# Mutations in an antibody Fv against a Maribacter fibronectin type-III domain

The target is a fibronectin type-III domain-containing protein from Maribacter sp. ACAM166.

Target sequence: MNLVWKSEDFDNDIIGYNVYFGESTDPTLFETDVVETRFNGIAVNPGKTYYWNIVTKNSIGNESVSPIFTFTVG

Starting Fv, numbered sequentially along each chain: VH: QVQLVQSGAEVKKPGASVKVSCKASGYTFTNHSIHWVRQAPGQGLEWMGWISPRSGSTNYTQMFQGRVTMTRDTSISTAYMEVSRLRSDDTAVYYCAREIRTPRSFGTLDVWGKGTTVTVSS VL: QSALTQPPSASGSPGQSVTISCTGTSSDVVLGVYVSWYQQHPGKAPKLMIYEVSKRPSGVPDRFSGSKSGNTASLTVSGLQAEDEADYYCSSVTKDRKLVFGGGTKLTVL

Co-folded model of the target and the binder:
């Protein structure tokens, strides 16, 4: 599974993204300090529903939290 | 027990290449970025770059003008750092270090290898 | 030529307090939450002492403390002991996603 997001808050010094992902409606930290606006190759199971969101970080420590996204694997 | 075990000391001539290994144990290798930091004799710490073991993504300092390559083999939990076209001023101790896994973890290096001495002399 | 400036040396007597400064000197380094401090004894790898400006990892004594005011971070070592004699490095992140270390401070216990 490949996650793709937009950096519309990206007019500042973004140093990275934290990816939250899982089967819980409150997903847990999956990957830190991603530099691209995508994350590829996440293992998923058929029939399962997944939840994910992105936290954008700048060099000072300011954060922008995305909405939680969801999908179900067919 | 969390450890980073580095390959042994190297003596090289100018123009050669060196590849240092860093084998991780005691934790999930793909959950923590690996940074490489060098220290010339009597000098301070100098950041070289980092690699994500999960994705293979890298970020390098500009000082090497494309002379540094960082790779990993997730099947043996090992990170590698290669410096090509060595010069005498590349003589240093080369450390691998693990980044802590927290939401505000960037550049926080909680576990260090013991270092690999690379000597470049004619 | 580090973008983080530290004094080259500091000293104190046993039982006293010493403060080591770390100042961003480039427009690329504005100190925020990503300030760490490392201790290095001769011939040894660095050890993380402080992260996120003021947090201590498990096992680091509370006589090591960190703070920040403006673009200057500080490491304070109170109750100075002989084993505190070492080199100390601050680190932070640049606006272009690179890690930078200060030039280091040699702490001498007199």
């Amino acid at each position: 599974m490949n996650l793709v997001w937009k950096s519309e808050d990206f007019d500042n010094d973004i140093i990275g993204y934290n990816v939250y992902f899982g089967e819980s409606t409150d997903p847990t930290l999956f990957e830190t300090d991603v530099v691209e606006t995508r994350f590829n190759g996440i293992a998923v199971n058929p029939g399962k529903t997944y939840y994910w969101n992105i936290v954008t970080k700048n060099s000072i420590g300011n954060e922008s939290v995305s909405p939680i996204f969801t999908f179900t694997v067919g | 027990q969390v450890q980073l075990v580095q390959s042994g000391a190297e003596v090289k001539k100018p123009g050669a290449s060196v590849k240092v290994s860093c084998k991780a144990s005691g934790y999930t290798f793909t959950n923590h970025s690996i940074h490489w930091v060098r220290q010339a004799p009597g000098q301070g710490l100098e950041w070289m770059g980092w690699i994500s073991p999960r994705s293979g993504s890298t970020n390098y300092t500009q000082m090497f003008q494309g002379r540094v390559t960082m790779t990993r083999d997730t099947s043996i939990s090992t990170a590698y750092m290669e410096v090509s076209r060595l010069r005498s001023d590349d003589t240093a101790v080369y450390y691998c270090a693990r980044e802590i896994r927290t939401p505000r973890s960037f550049g926080t290096l909680d576990v260090w290898g013991k270092g690999t001495t690379v000597t470049v002399s004619s | 030529q580090s973008a983080l400036t530290q004094p080259p040396s500091a000293s104190g007597s046993p039982g006293q307090s010493v403060t080591i400064s770390c100042t961003g000197t480039s427009s690329d380094v504005v100190l925020g939450v990503y300030v760490s401090w490392y201790q290095q004894h001769p011939g040894k790898a660095p050890k993380l002492m402080i992260y996120e400006v003021s947090k201590r990892p498990s096992g680091v004594p509370d006589r090591f403390s960190g703070s920040k005011s403006g673009n200057t971070a500080s490491l304070t070592v109170s109750g100075l002991q002989a084993e505190d004699e070492a080199d100390y490095y601050c680190s932070s992140v640049t606006k272009d996603r690179k890690l930078v270390f200060g030039g280091g401070t040699k702490l001498t216990v007199l």

All structures here are modeled, and every binding effect is a prediction, not a measurement.

## Round 1: heavy-chain Pro103 to Ser and Phe106 to Leu

The main finding for Pro103 to Ser with Phe106 to Leu is a weaker predicted interaction. In CDR-H3, Pro103 packs on target Leu29 and makes backbone hydrogen bonds to Asn18 and Lys57, while Phe106 rests on target Ile15 and Asp33. The variant cannot be placed reliably, perhaps because it loses loop rigidity, aromatic surface or both. The starting design remains the running best.

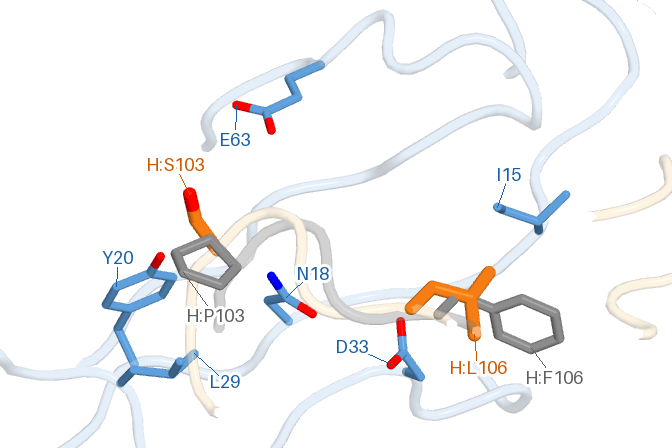
Heavy-chain Pro103 to Ser and Phe106 to Leu near target Ile15, Asn18, Leu29 and Asp33, with old side chains gray, new ones orange and target residues blue. The close-ups each come from a single predicted structure, whose polar contacts are dashed; some don't hold up in repeat predictions, and the text doesn't count them.

## Round 2: light-chain Tyr34 to His and Arg97 to Ser

The binder with Tyr34 to His and Arg97 to Ser is predicted to roughly match the running best. His34 preserves tyrosine's packing on target Ile15 and Ser59 and adds a hydrogen bond to the Asn58 backbone. Ser97 keeps arginine's contact with target Val35, loses the packing on Ile15, and bonds to the backbone of Ile15 instead of Ile14. Heavy-chain Arg104 loses its salt bridge to target Glu63. Gains and losses appear to cancel, and neither mutation is kept.

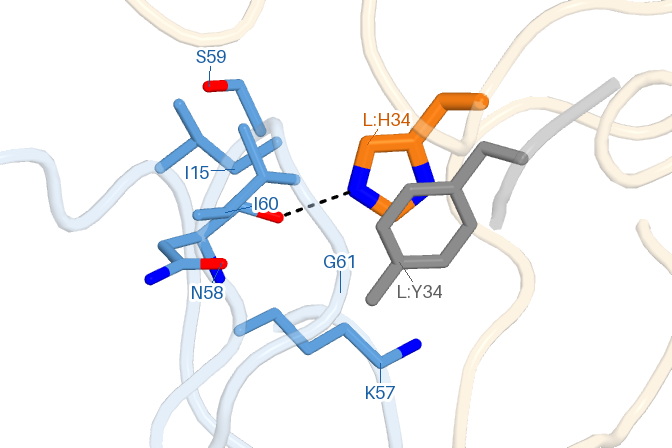
Light-chain Tyr34 to His near target Ile15, Asn58 and Ser59.

## Round 3: light-chain Gly32 to Val and Arg97 to Leu

Gly32 to Val with Arg97 to Leu, against the running best: weaker predicted binding. Gly32 in CDR-L1 only grazes target Ile60, whereas Arg97 in CDR-L3 bonds to the target Ile14 backbone. The variant's position is uncertain, and it is dropped. Leucine lacks the hydrogen-bonding side chain that arginine and serine offer, and valine may restrict the loop.

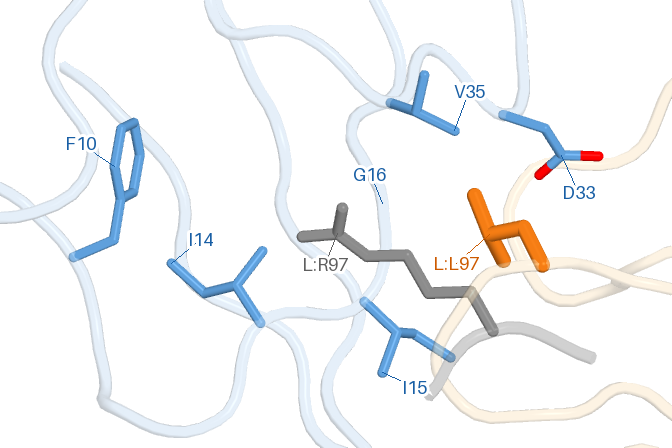
Light-chain Arg97 to Leu near target Ile14, Ile15 and Val35.

## Round 4: heavy-chain Trp50 to Phe and light-chain Gly32 to Ser

Consider Trp50 to Phe with Gly32 to Ser: the pair is predicted to hurt binding and is discarded. Trp50 lies at the fringe of target Asp33 and Val35, and Gly32 at that of Ile60. Such marginal contacts do not explain the loss, and the variant gives no dependable model.

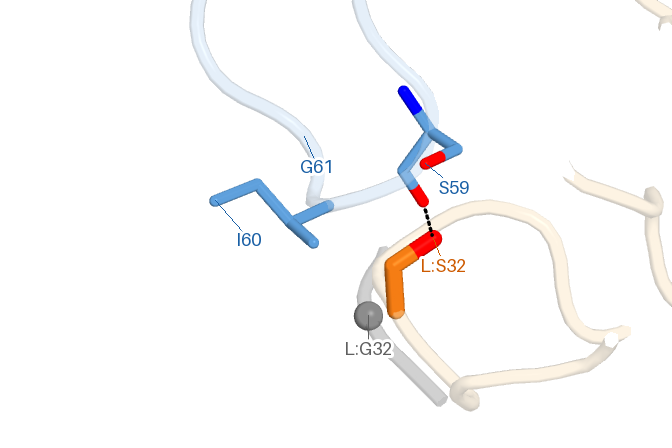
Light-chain Gly32 to Ser near target Ser59, Ile60 and Gly61.

## Round 5: heavy-chain Thr102 to Gly and light-chain Val33 to Tyr

Computed for Thr102 to Gly with Val33 to Tyr: weaker binding. Thr102 brushes target Leu29 and Thr32. Val33 makes a backbone-to-backbone hydrogen bond with target Ile60 and packs on Gly61. With the variant's pose unresolved, a looser CDR-H3 and a bulkier CDR-L1 are both possible causes. The running best is unchanged.

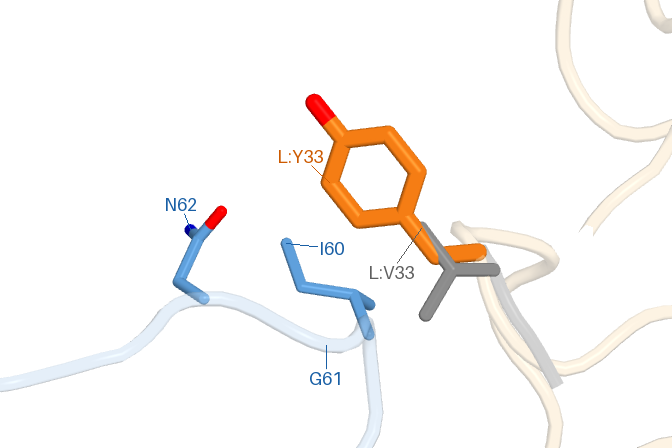
Light-chain Val33 to Tyr near target Ile60, Gly61 and Asn62.

## Round 6: heavy-chain Arg54 to Leu and light-chain Gly32 to Asn

In silico, Arg54 to Leu with Gly32 to Asn should lower affinity sharply. Arg54 in CDR-H2 forms a salt bridge with target Glu31, bonds to the Phe30 backbone and packs on Phe39. Leucine can supply neither polar interaction, although the replacement of Gly32 may also contribute. No convincing complex emerges, and the pair is dropped.

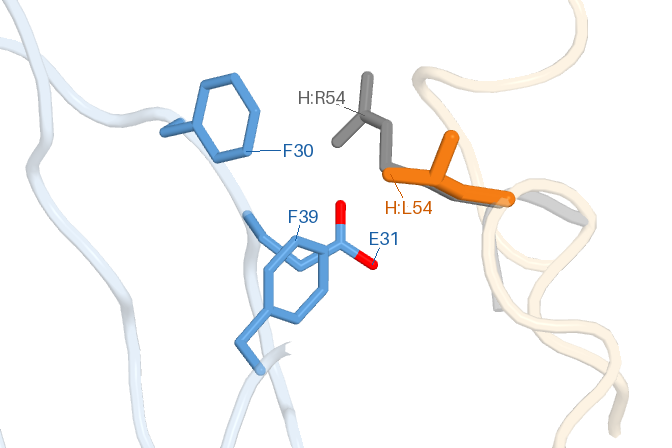
Heavy-chain Arg54 to Leu, laid onto the earlier design's pose, near target Phe30, Glu31 and Phe39.

## Round 7: light-chain Val33 to Phe and Tyr34 to Met

The result for Val33 to Phe with Tyr34 to Met is a much weaker predicted interaction. The original residues lie along the target's Ser59–Gly61 segment, with Tyr34 also covering Ile15. The variant has no trustworthy pose and is discarded. Flexible methionine may replace the flat ring less well than histidine does, though Phe33 could share responsibility.

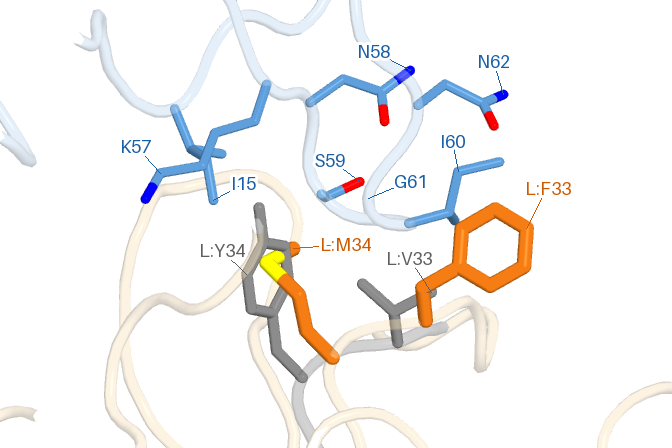
Light-chain Val33 to Phe and Tyr34 to Met near target Ile15, Ser59, Ile60 and Gly61.

## Round 8: light-chain Tyr34 to Met and Val93 to Thr

The binder with Tyr34 to Met and Val93 to Thr is expected to fall far short of the running best. Both original residues pack on target Ile15 and Ser59, so the pair removes a ring and introduces a hydroxyl beside the same hydrophobic side chain. The variant cannot be positioned reliably and is dropped. Suspicion of Met34 grows, but it is never tested alone.

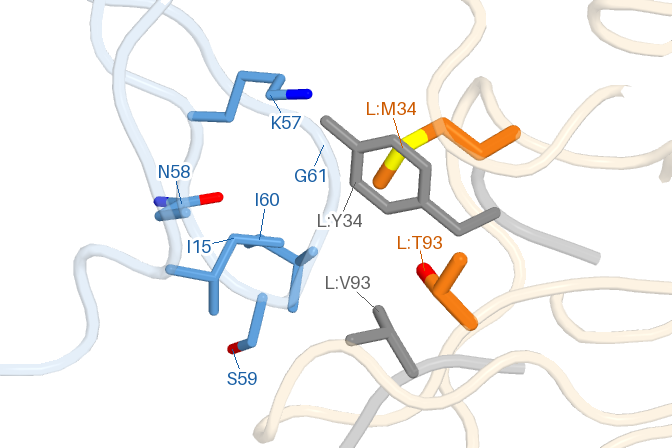
Light-chain Tyr34 to Met and Val93 to Thr near target Ile15 and Ser59.

## Round 9: heavy-chain Arg101 to Lys and Thr102 to Pro

Arg101 to Lys with Thr102 to Pro, against the running best: much weaker predicted binding. Arg101 hydrogen-bonds to the backbone of target Leu29 and Phe30. Lysine keeps the charge but lacks the broad guanidinium group, and proline may distort the loop at the lightly contacting position 102. The arrangement is uncertain, and the starting design stays in place.

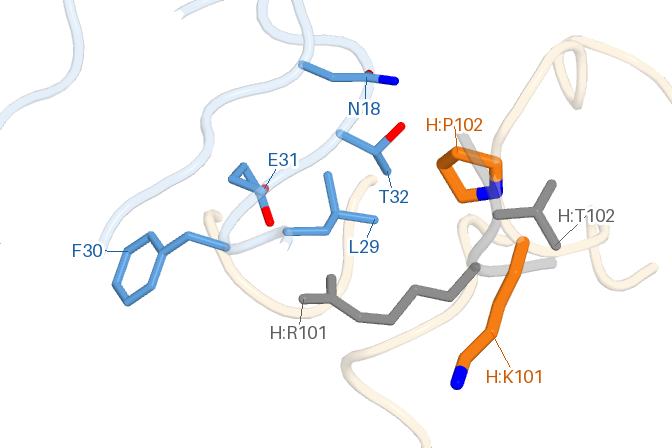
Heavy-chain Arg101 to Lys and Thr102 to Pro near target Leu29, Phe30 and Thr32.

## Round 10: heavy-chain Ser33 to Gln and light-chain Val33 to Tyr

Turning to Ser33 to Gln with Val33 to Tyr, the pair is predicted to help binding and is carried forward. Ser33 in CDR-H1 has no stable contact, whereas the longer glutamine hydrogen-bonds to target Glu31 and the Thr32 backbone. Light-chain Tyr33 packs on target Ile60 and Gly61, and its backbone bond shifts from Ile60 to Ser59.

Tyrosine is thus compatible with this site, which points toward Gly102 as the liability in round 5. Neither of the present mutations can be credited separately.

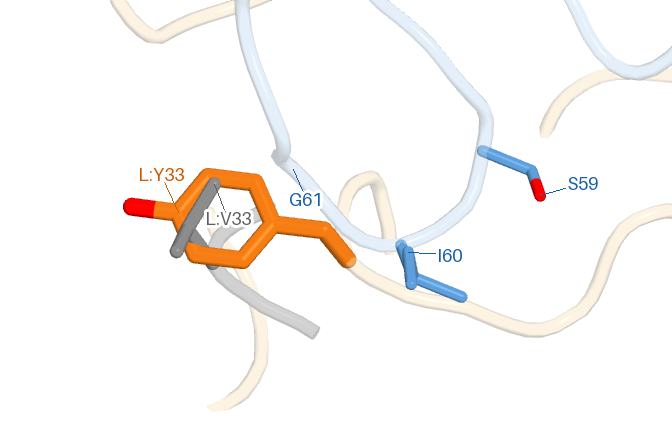
Light-chain Val33 to Tyr near target Ser59, Ile60 and Gly61.

## Round 11: heavy-chain Ser52 to Tyr and Glu99 to Asn

Computed for Ser52 to Tyr with Glu99 to Asn: far weaker binding. Ser52 hydrogen-bonds to target Glu31, while Glu99 sits against the like charge of target Asp33. Asparagine should relieve that repulsion, but a rigid ring at position 52 may fit poorly. The model settles on no clear pose, and the pair is not kept.

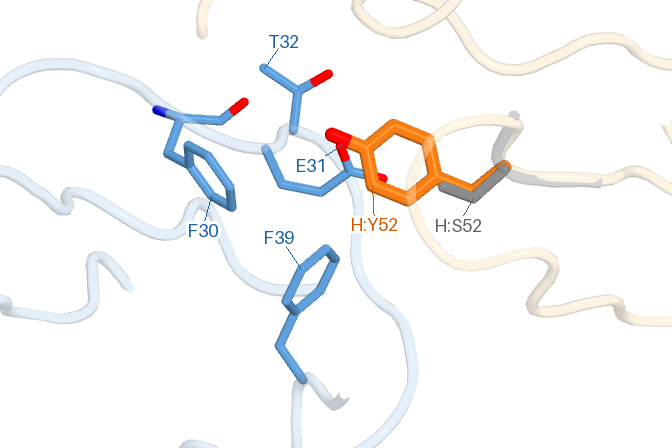
Heavy-chain Ser52 to Tyr, laid onto the earlier design's pose, near target Glu31, Thr32 and Phe39.

## Round 12: heavy-chain Arg104 to Glu and Phe106 to His

In silico, Arg104 to Glu with Phe106 to His should lower affinity substantially. Arg104 pairs with target Glu63 and bonds to the Gly61 backbone, while Phe106 covers target Ile15, Asp33 and Val35. Glutamate would face a like charge, and histidine would offer less hydrophobic surface. Both are inferences, since the variant's placement is unreliable. It is discarded.

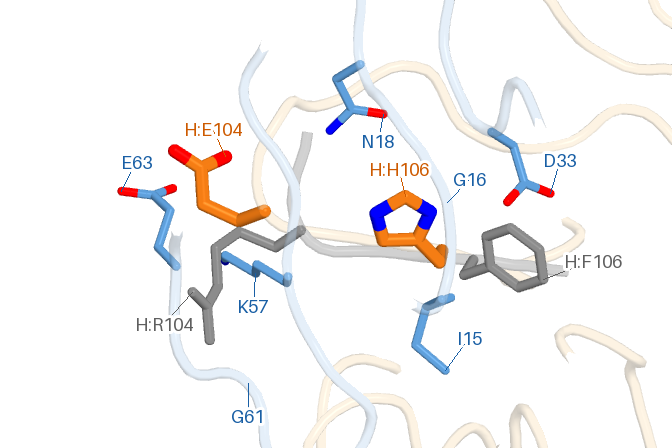
Heavy-chain Arg104 to Glu and Phe106 to His near target Ile15, Asp33, Gly61 and Glu63.

## Round 13: heavy-chain Glu99 to Asn

The finding for Glu99 to Asn alone is a stronger predicted interaction, and the variant becomes the running best. The neutral amide hydrogen-bonds to target Asp33, replacing an encounter between like charges. This apparently outweighs the loss of the backbone bond from heavy-chain Pro103 to target Lys57. The result also implicates Tyr52 in round 11.

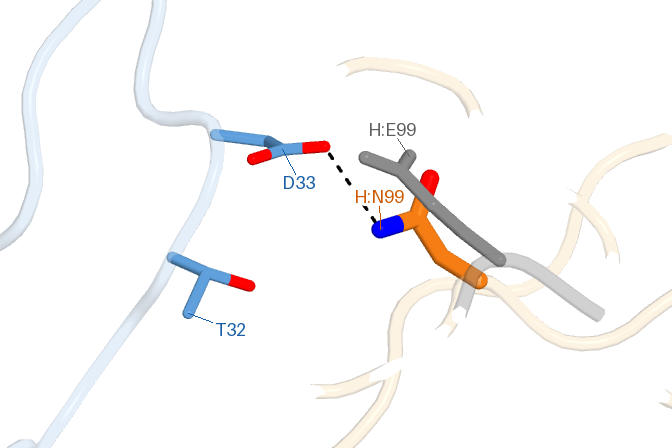
Heavy-chain Glu99 to Asn near target Thr32 and Asp33.

## Round 14: heavy-chain Ser55 to Val and Gly107 to Arg

The binder with Ser55 to Val and Gly107 to Arg is predicted to outbind the running best and replaces it. Val55 extends serine's packing on target Phe39 to Gly41. Arg107 retains glycine's backbone bond to target Asp33 and adds packing, a salt bridge and a bond to that residue's backbone. Heavy-chain Pro103 regains target Lys57, while heavy-chain Phe106 trades target Val35 for Gly16. Added hydrophobic contact and charge pairing could both contribute.

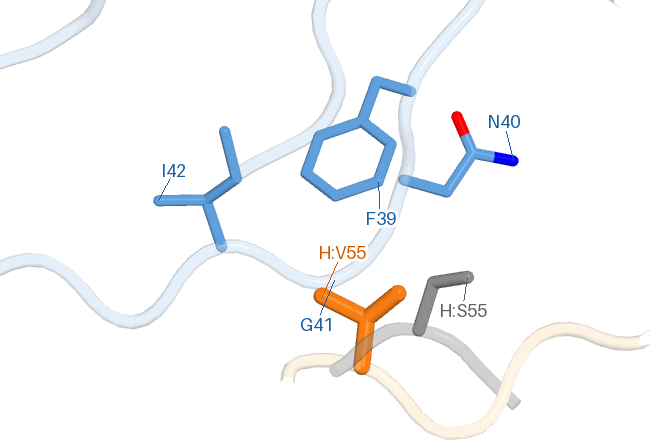
Heavy-chain Ser55 to Val near target Phe39, Asn40 and Gly41.

## Round 15: heavy-chain Ile100 to Pro and Phe106 to His

Ile100 to Pro with Phe106 to His, against the running best: far weaker predicted binding. Ile100 only skims target Thr32, but proline could reshape CDR-H3. Histidine again replaces the phenyl ring, here lying on target Ile15, Gly16 and Asp33. The variant yields no credible complex and is dropped. Every replacement of Phe106 accompanies a predicted loss, though always alongside another mutation.

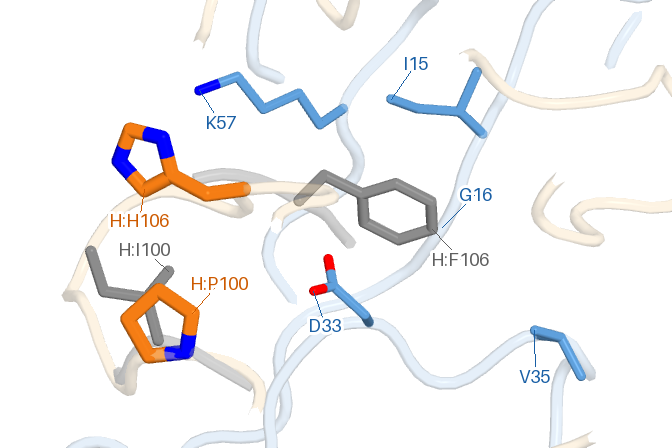
Heavy-chain Ile100 to Pro and Phe106 to His near target Ile15, Gly16 and Asp33.

## Round 16: heavy-chain Gln33 to Ser and Arg107 to Gly

Consider the reversions Gln33 to Ser and Arg107 to Gly: together they are predicted to hurt binding severely. They remove the side chains that bond to the target Thr32 backbone and pair with target Asp33, and the pose becomes uncertain. At least one of the two appears important, and both Gln33 and Arg107 stay.

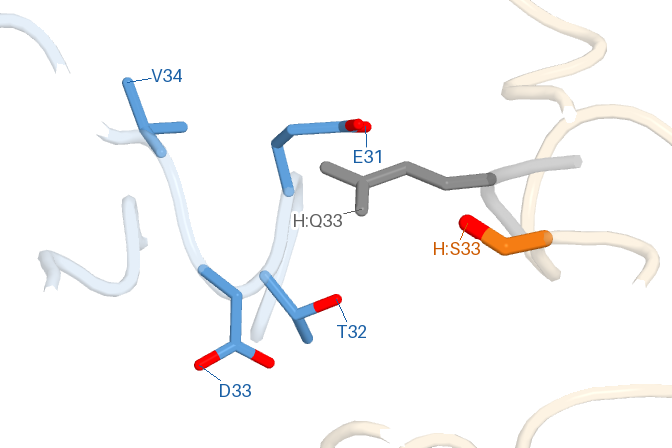
Heavy-chain Gln33 to Ser near target Glu31, Thr32 and Asp33.

## Round 17: heavy-chain Ser52 to Arg and Ile100 to Leu

Computed for Ser52 to Arg with Ile100 to Leu: tighter binding, and both are carried forward. Where serine hydrogen-bonds to target Glu31, Arg52 forms a salt bridge, packs on Glu31 and Phe39, and bonds to the backbone of Thr32 and Asp33. Leu100 remains peripheral, so the contacts suggest arginine as the main contributor, without isolating it. Size alone seems not to explain the tyrosine result: a long, flexible cation may suit this acidic site where a rigid ring does not.

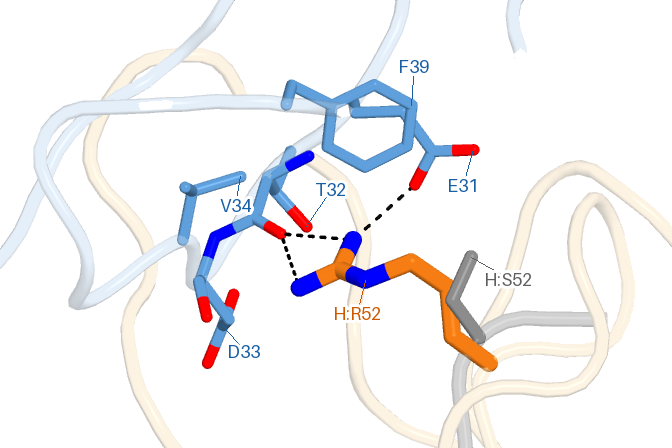
Heavy-chain Ser52 to Arg near target Glu31, Thr32, Asp33 and Phe39.

## Round 18: heavy-chain Pro103 to Gln

In silico, Pro103 to Gln should lower affinity, and proline is retained. Glutamine makes the same backbone hydrogen bonds to target Asn18 and Lys57, so the contacts do not explain the difference. Proline may hold the loop in its binding shape, which would also fit the serine variant in round 1.

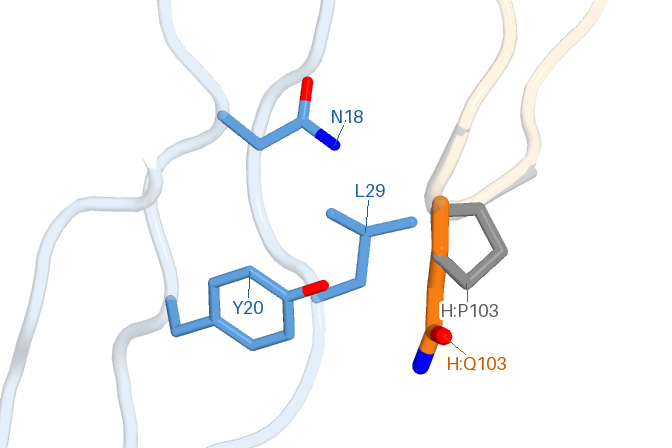
Heavy-chain Pro103 to Gln near target Asn18, Tyr20 and Leu29.

## Final design

The best design is that of round 17, with a confidently modeled interface and far stronger predicted binding than the start. It carries heavy-chain Gln33, Arg52, Val55, Asn99, Leu100 and Arg107, and light-chain Tyr33.

Final Fv: VH: QVQLVQSGAEVKKPGASVKVSCKASGYTFTNHQIHWVRQAPGQGLEWMGWIRPRVGSTNYTQMFQGRVTMTRDTSISTAYMEVSRLRSDDTAVYYCARNLRTPRSFRTLDVWGKGTTVTVSS VL: QSALTQPPSASGSPGQSVTISCTGTSSDVVLGYYVSWYQQHPGKAPKLMIYEVSKRPSGVPDRFSGSKSGNTASLTVSGLQAEDEADYYCSSVTKDRKLVFGGGTKLTVL

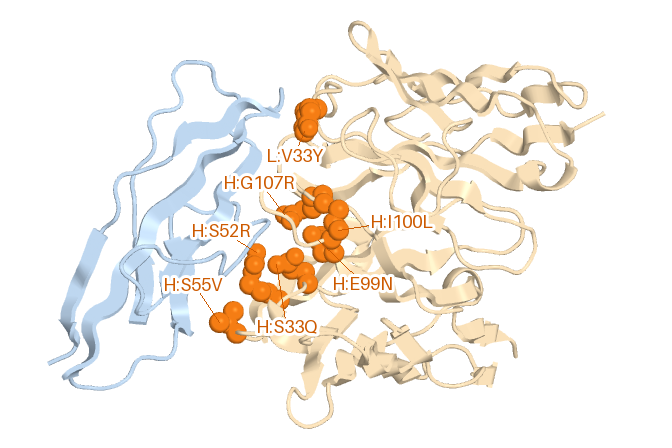
The whole final complex, with the target pale blue, the binder pale orange and side chains that differ from the start as orange spheres.

## What the predictions favor

Along target Leu29–Asp33, the predictions favor cations and hydrogen-bond donors. Heavy-chain Arg52 and Arg54 pair with target Glu31, heavy-chain Arg107 and Asn99 engage Asp33, and heavy-chain Gln33 and Arg101 bond to the exposed backbone.

The flanking surfaces favor hydrophobic or aromatic cover. Heavy-chain Phe106 and light-chain Tyr34, Val93 and Arg97 surround target Ile15, with light-chain His34 and Ser97 tolerated as a pair. Heavy-chain Val55 lies on target Phe39 and Gly41, and light-chain Tyr33 on Ile60 and Gly61. Proline is preferred at heavy-chain position 103, beside target Asn18 and Lys57.

The best-supported choices to avoid are glutamate facing target Asp33, tyrosine at heavy-chain position 52 and the loss of heavy-chain Pro103. On evidence from paired mutations only, the predictions also disfavor replacing heavy-chain Arg54, Arg101 or Phe106 or light-chain Gly32, placing an acid near target Glu63, using methionine at light-chain position 34, and introducing proline or glycine into CDR-H3.